The target is a DUF4352 domain-containing protein from Mycobacteriaceae.

Target sequence: MRDGKFEFQVLGVERSATKPGIFSPDQAKGEFFIVKLRVTNIGDEARTFFASNQKLMIDGNKYEASNSLGDDSFMEEINPGLGIEAEAVFDIPPGAVPDELVCHDSAFSGGAHLAL

Starting nanobody (VHH), numbered sequentially along the chain: EVQLVESGGGLVQPGGSLRLSCVGSGRIISTSSMGWYRQAPGQEPEFLARIFRSGSTYYADSVKGRFTISRDLAKSTVYLQMDYLKPEDTAVYYCNAYLFGRFENAWGQGTQVTVSS

In silico complex, binder last:
């Protein structure tokens, strides 16, 4: 699925009580839902992927990614024609079943909808 | 096991320079997003700089223009060049690797930098 200058592919999902933090793991308020992605730059210039631009949809509710700049290391610049594996993390109610991931190349793009 | 070892800290006068090194085991430097953080006593840890798997860099506003992150893949080392040091830069400096696929951070043990007359 494509949005802007990125192509997105879901590689898998995981659940965890914790995520990487500064010096020690951070605890979820509910549970962390981790979406593993391949992100490919299909544009002609280097472009930065931010995990924080990704949204998770559960029963009509929108969840923002818990990845943050500088705290849990989820920012990556991707050169044209190349891809990376990335992880988007969401703090969701325990046992909730996500419907789809909405992937963005920027905070203001329309989003690519990926069924989960 | 992933290992990160910082070195190069020490005492320096205001306006001086230091170069910190972080040696990583295996292929960690080329396969991870690498970063530098610092923590002064009684303060929250502060992000300083990151070098991505691509080799591109990102800096916190507080150090942009004074600090430079770089790497030497052949030596399995990430550097932090610190210029125009100020007393406010006094802290323990930590190297970080985000281990993609492991959902995990690796941290060094830290190196002390003290900027004082």
């Amino acid at each position: 699925m494509r949005d802007g200058k990125f192509e997105f592919q879901v590689l898998g999902v995981e659940r965890s009580a914790t995520k990487p933090g500064i010096f020690s793991p951070d605890q979820a308020k509910g549970e962390f839902f981790i979406v593993k992605l391949r992100v490919t730059n299909i544009g002609d210039e280097a472009r930065t992927f931010f995990a924080s631009n990704q949204k998770l949809m559960i029963d009509g509710n929108k969840y923002e990614a818990s990845n943050s700049l500088g705290d849990d290391s989820f920012m990556e610049e991707i050169n044209p024609g190349l891809g990376i594996e990335a992880e988007a993390v969401f703090d969701i109610p325990p046992g909730a079943v996500p419907d789809e991931l909405v992937c963005h190349d920027s905070a203001f793009s329309g989003g690519a909808h990926l069924a989960l | 096991e992933v290992q990160l070892v910082e070195s190069g800290g020490g005492l320096v006068q205001p306006g001086g320079s230091l170069r910190l090194s972080c040696v990583g085991s295996g292929r960690i430097i080329s396969t991870s997003s690498m970063g530098w953080y610092r923590q002064a006593p009684g303060q929250e840890p502060e992000f300083l700089a990151r070098i991505f798997r691509s080799g591109s860099t990102y800096y916190a506003d507080s150090v942009k223009g004074r600090f430079t992150i770089s790497r030497d893949l052949a030596k399995s080392t990430v550097y932090l060049q610190m210029d125009y040091l100020k007393p406010e830069d006094t802290a323990v400096y930590y190297c970080n690797a985000y281990l993609f696929g492991r959902f995990e951070n690796a941290w060094g043990q830290g190196t002390q930098v003290t900027v004082s007359s």

All complex structures and binding effects described here were computed, not measured.

## S54R

The CDR2 substitution S54R left predicted binding essentially unchanged. Binder S54 had hydrogen-bonded to target E76 and E77. Arginine gave up those bonds, formed a salt bridge with E76 and lay against target I84. The gains and losses may have cancelled, and the starting design remained the parent sequence.

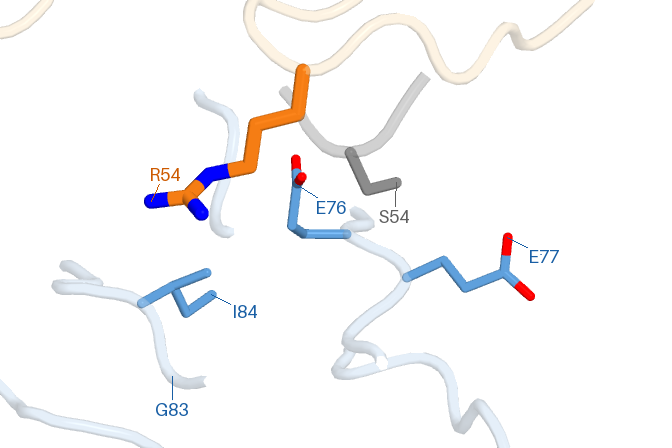
S54R beside target E76, E77 and I84, with the old side chain in gray, the new one in orange and target residues in blue. Here and below, any dashes link polar atoms that lie close in one sampled model; only those that persist from model to model count as bonds in the text.

## S54D/F100V

S54D/F100V ranked far lower and was dropped. The candidate had no reliably placed complex, so only the old contacts offered clues. Aspartate at binder position 54 would have faced the negative charges of target E76 and E77, while valine removed the CDR3 ring resting on target F74. Either could have been responsible.

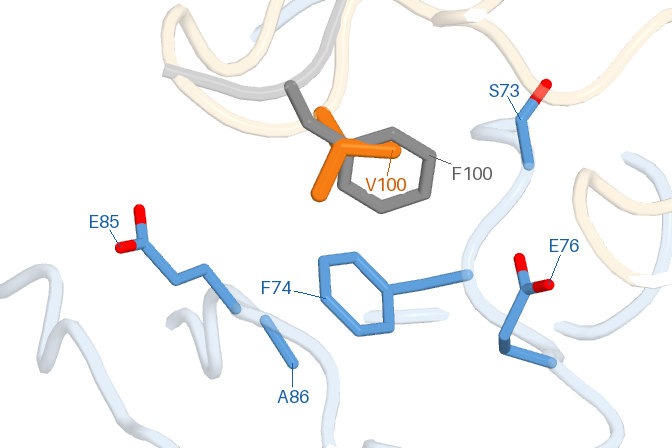
F100V laid onto the parent's pose, near target S73, F74 and E76.

## F103V

On its own, F103V sharply reduced predicted binding and was not kept. In the parent sequence, this CDR3 phenylalanine had lain against target K19, P20, I34 and V89, a patch of largely nonpolar surface. Valine was probably too short to cover it, and no dependable binding orientation emerged.

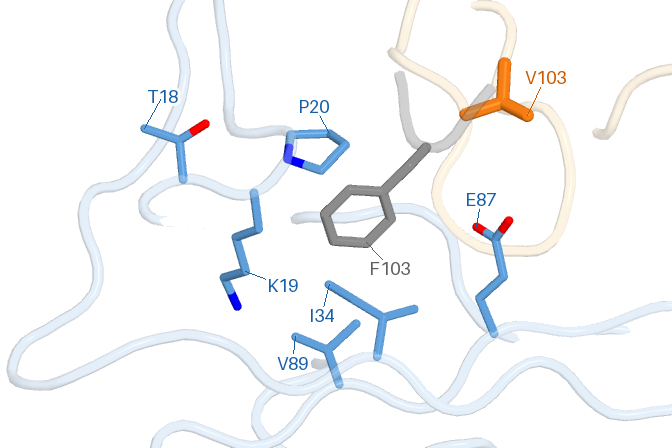
F103V laid onto the parent's pose, near target K19, P20, I34 and V89.

## S33D/G101K

S33D/G101K was computed to be highly unfavorable and was discarded. Binder S33, in CDR1, had only grazed target S73 and E76, and the backbone of binder G101 had hydrogen-bonded to target E87. Aspartate may have been repelled by the acidic surface, or lysine may have disturbed the CDR3 turn. The complex was too uncertain to tell.

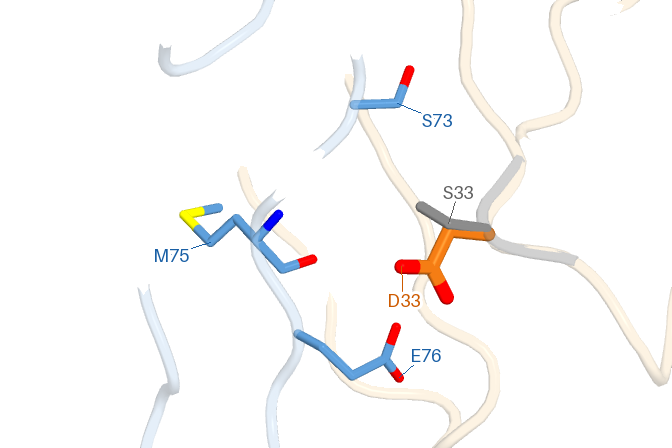
S33D laid onto the parent's pose, near target S73, M75 and E76.

## R50E/F100L

With R50E/F100L, the modelled interaction got much weaker, and the parent sequence stayed. No convincing complex was found. Binder R50 had made little contact, but reversing its charge put an acid near the target loop carrying D71 and D72. Leucine also replaced the ring that had touched target F74. Both candidates lacking binder F100 fared badly, though each carried an added acid too.

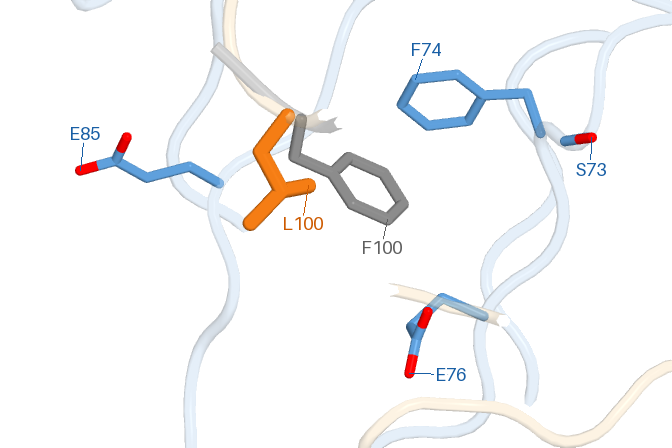
F100L laid onto the parent's pose, near target S73, F74 and E76.

## Y98F/F103N

Y98F/F103N ranked well below the parent sequence and was set aside. Phenylalanine lacked the hydroxyl with which binder Y98 could hydrogen-bond to target E87, and asparagine put a small polar group where binder F103 had covered target P20 and I34. The binding orientation was unresolved. Given the F103V result, losing that ring may have been enough by itself.

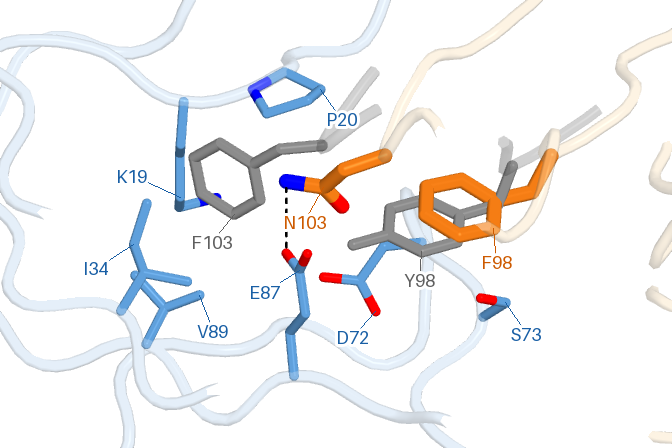
Y98F/F103N with target K19, P20, I34 and E87.

## N105Y

N105Y improved predicted binding and became the parent sequence. The CDR3 asparagine had touched target P20 and hydrogen-bonded to the backbone of G21. Tyrosine lay across both residues and reached target D71 with a hydrogen bond, while binder Y98 gained contact with target E87. Spanning the two target loops plausibly helped, although the D71 bond did not persist in later models.

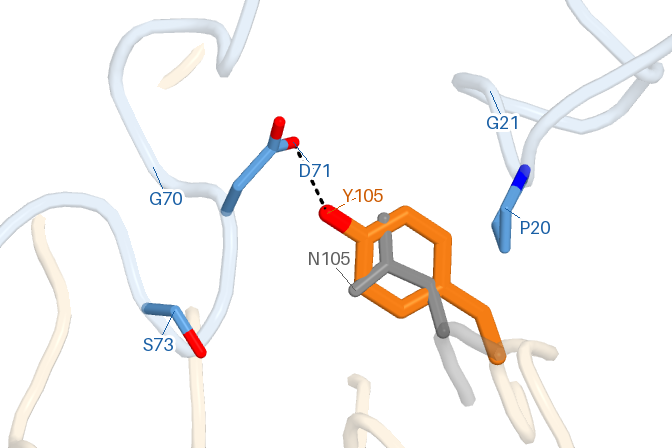
N105Y with target P20, G21 and D71.

## S33N/R53K

S33N/R53K was computed to be unfavorable and was not carried forward. Binder S33 by now sat against target D72, and asparagine kept a hydrogen bond there. The larger change was in CDR2: R53 had formed salt bridges with target D72 and E76 and bonded to the E85 backbone, whereas lysine held no lasting contact. Neighboring binder S54 also lost hydrogen bonds. This suggested that positive charge could not replace arginine's branched set of donors, though the substitutions were not separated.

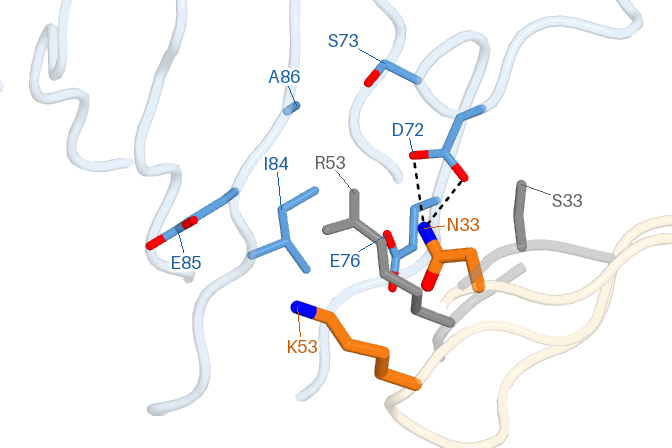
S33N/R53K with target D72, E76 and E85.

## R50Q/F52Y

R50Q/F52Y ranked higher and was adopted as the parent sequence. Glutamine stayed against target G70 but lost arginine's hydrogen bond to its backbone. Binder F52 had touched target D72, M75 and E76; tyrosine settled against F74 and M75 and hydrogen-bonded to the L69 backbone. A ring with a polar tip seemed suited to this mix of nonpolar side chains and exposed backbone, but the gain belonged to the pair.

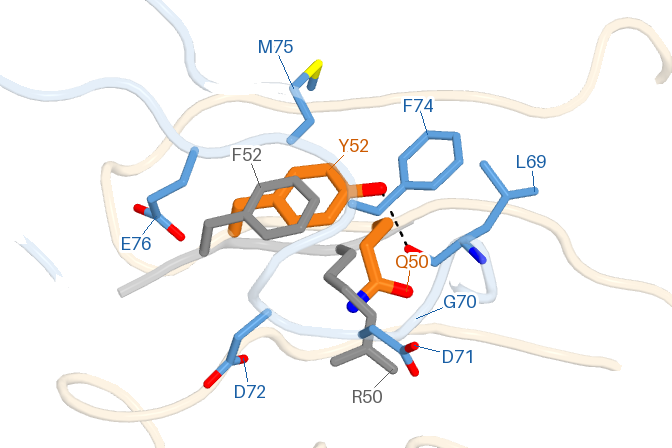
R50Q/F52Y with target L69, G70, F74 and M75.

## G101F/Y105R

The modelled interaction got stronger with G101F/Y105R, and both substitutions were kept. Binder G101 no longer had a stable contact, and phenylalanine only brushed target E85. Arginine at binder position 105 preserved the contacts with target P20 and G21, added hydrogen bonds to the G21 and G70 backbones, and formed a salt bridge with D71. These bonds offered the more visible explanation, but an effect of F101 on CDR3 shape could not be excluded.

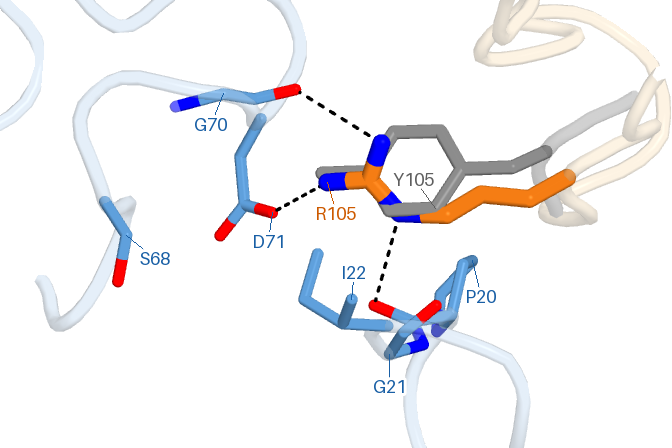
Y105R with target P20, G21, G70 and D71.

## S56N/Y98L

Predicted binding was greatly reduced by S56N/Y98L, which was rejected. Asparagine kept binder S56's hydrogen bond to the target E77 backbone and added one to E76. Leucine still touched target P20, D71 and D72, but could not reproduce binder Y98's hydrogen bond to E87. Binder Y52 also shifted away from target L69 and F74. The missing E87 bond was a plausible cause, though neither substitution was tested alone.

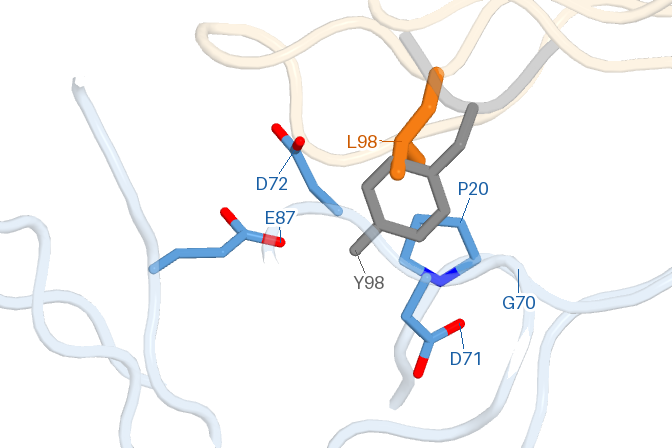
Y98L with target P20, D71, D72 and E87.

## S54Y/R105S

S54Y/R105S was computed to be favorable and became the parent sequence. Binder S54 had hydrogen-bonded to target E76 and E77. Tyrosine kept the bond from its own backbone to E76, lay against E76 and I84, and bonded to the target E85 backbone. Binder S56 also gained hydrogen bonds to E76. Serine at binder position 105 gave up arginine's salt bridge and backbone bonds, only skimming target P20 and G21. The CDR2 gains apparently outweighed that loss, and the D71 salt bridge was dispensable in this setting.

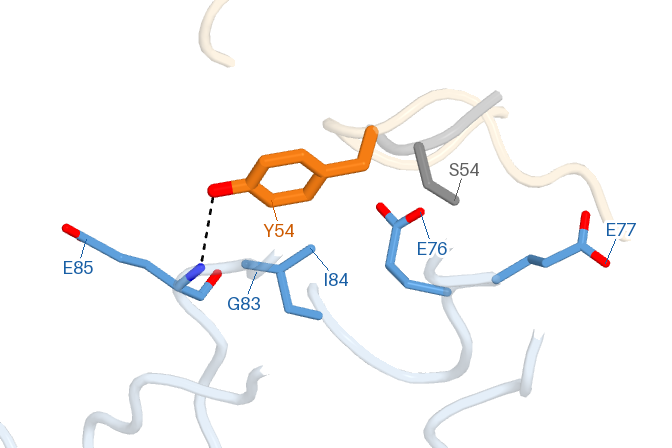
S54Y with target E76, I84 and E85.

## Y52R/F103W

Y52R/F103W ranked far lower, leaving the parent sequence in place. Arginine lost binder Y52's contacts with target L69 and F74, instead touching D72 and bonding to the M75 backbone. Binder R53, Y54 and S56 all lost their backbone hydrogen bonds to target E76. Tryptophan retained most of F103's contacts and added a bond to the target T18 backbone. The disruption therefore appeared to center on CDR2, although a cost from the larger ring remained possible.

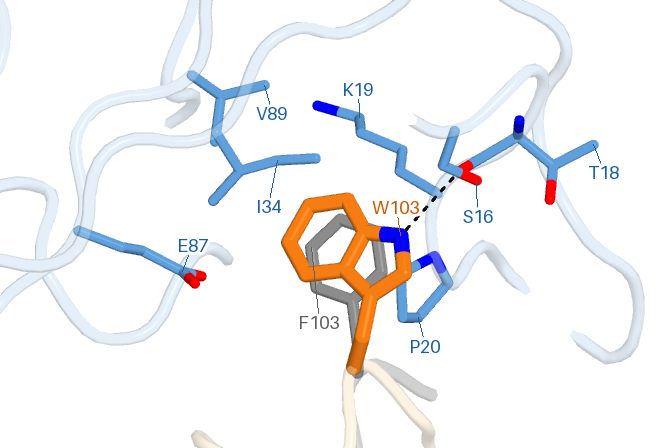
F103W with target T18, K19, P20, I34 and E87.

## Y52E/R53G

Y52E/R53G made the modelled interaction much weaker and was discarded. No trustworthy complex was obtained. The pair removed both the binder ring that had rested on target F74 and M75 and the arginine that had paired with target D72. It also brought a negative charge close to target D72 and E76, which probably compounded the loss.

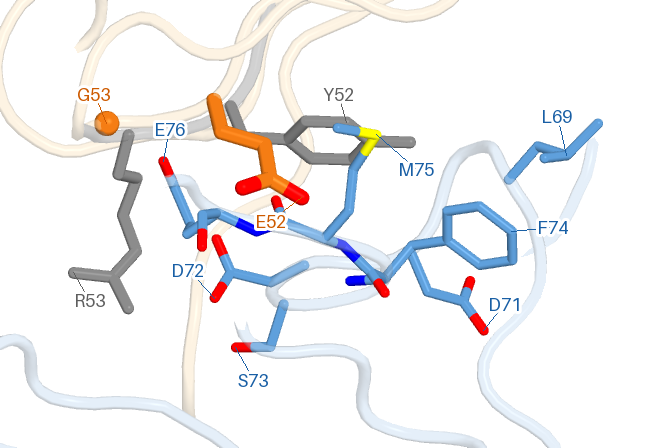
Y52E/R53G laid onto the parent's pose, near target D72, F74, M75 and E76.

## Y52K/R53S

Y52K/R53S was computed to be strongly unfavorable and was not retained. Lysine formed salt bridges with target D72 and E76 but abandoned tyrosine's contacts with L69, F74 and M75. Serine kept none of binder R53's interactions, and binder Y54 lost contact with target I84. Moving the positive charge one position along evidently did not make up for the lost ring and arginine.

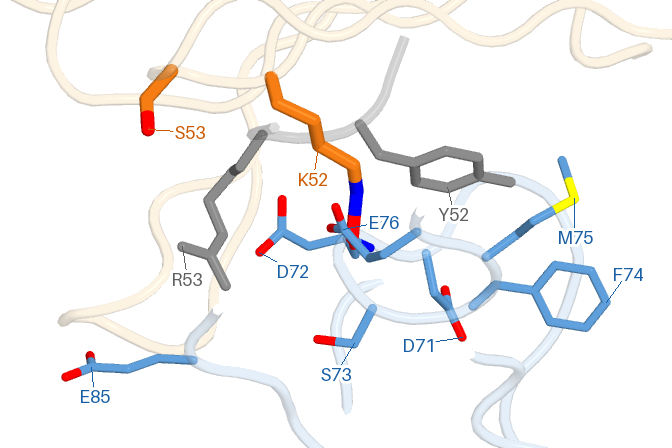
Y52K/R53S with target D72, F74, M75 and E76.

## Y54A

Y54A reduced predicted binding, so tyrosine stayed. Alanine kept the backbone hydrogen bond and contact with target E76, but lost the contact with I84 and the bond to the E85 backbone. As a single substitution, it showed that the tyrosine side chain contributed in the model, probably by reaching this target strand.

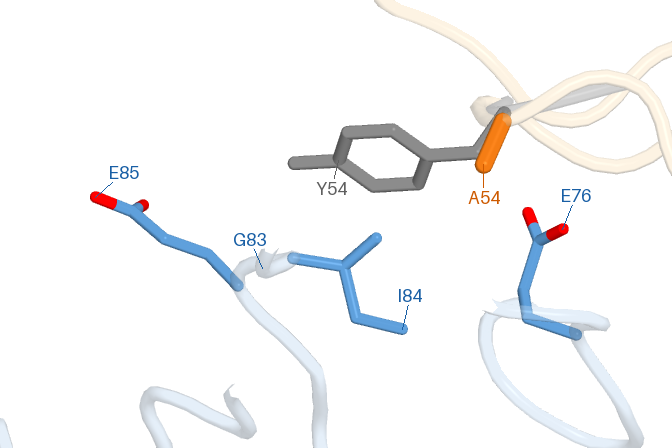
Y54A with target E76, I84 and E85.

## What the predictions favor

The best design came from the S54Y/R105S candidate. It differed from the start by R50Q/F52Y/S54Y/G101F/N105S, ranked far higher and had a confidently predicted interface.

Final sequence: EVQLVESGGGLVQPGGSLRLSCVGSGRIISTSSMGWYRQAPGQEPEFLAQIYRYGSTYYADSVKGRFTISRDLAKSTVYLQMDYLKPEDTAVYYCNAYLFFRFESAWGQGTQVTVSS

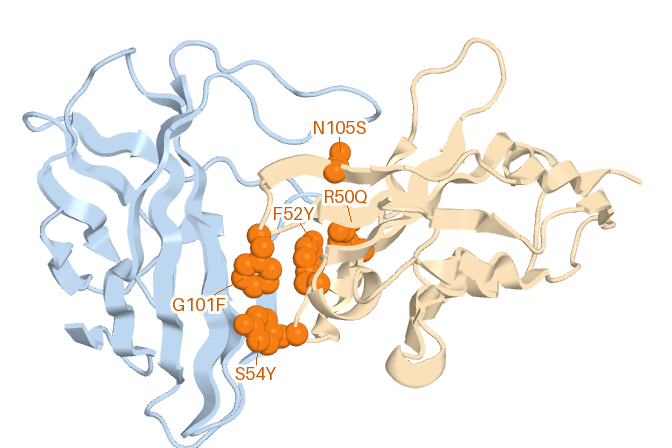
The final complex, with the target in pale blue, the binder in pale orange and side chains that differ from the start as orange spheres.

In CDR2, the predictions favored two tyrosines flanking an arginine. Binder Y52 covered target F74 and M75 and bonded to the L69 backbone, R53 paired with target D72 and bonded to the E85 backbone, and Y54 reached target I84 and E85. Together with binder S56, all three also engaged target E76.

In CDR3, they favored aromatic side chains: F103 over target K19, P20 and I34, Y98 with its hydrogen bond to target E87, and F100, which ended up against target K36, D72, A86 and E87. Single substitutions directly supported F103 and Y54, while the evidence for the others came from pairs. Binder position 105 accepted quite different side chains, and contacts did not establish a role for F101. The binder's framework residues Y37, P45, Y94 and W107 covered target I22 and F23, but were never varied.

The predictions argued against shrinking the contacting rings, replacing R53, or adding acids at binder positions 33, 50, 52 or 54, although every acid came with a second substitution. Extra positive charge was no general remedy on this acidic surface, since new salt bridges accompanied higher, unchanged and far lower rankings. The most consistently favored pattern was aromatic coverage of the target's nonpolar patches, combined with hydrogen bonds to its backbone and acidic side chains.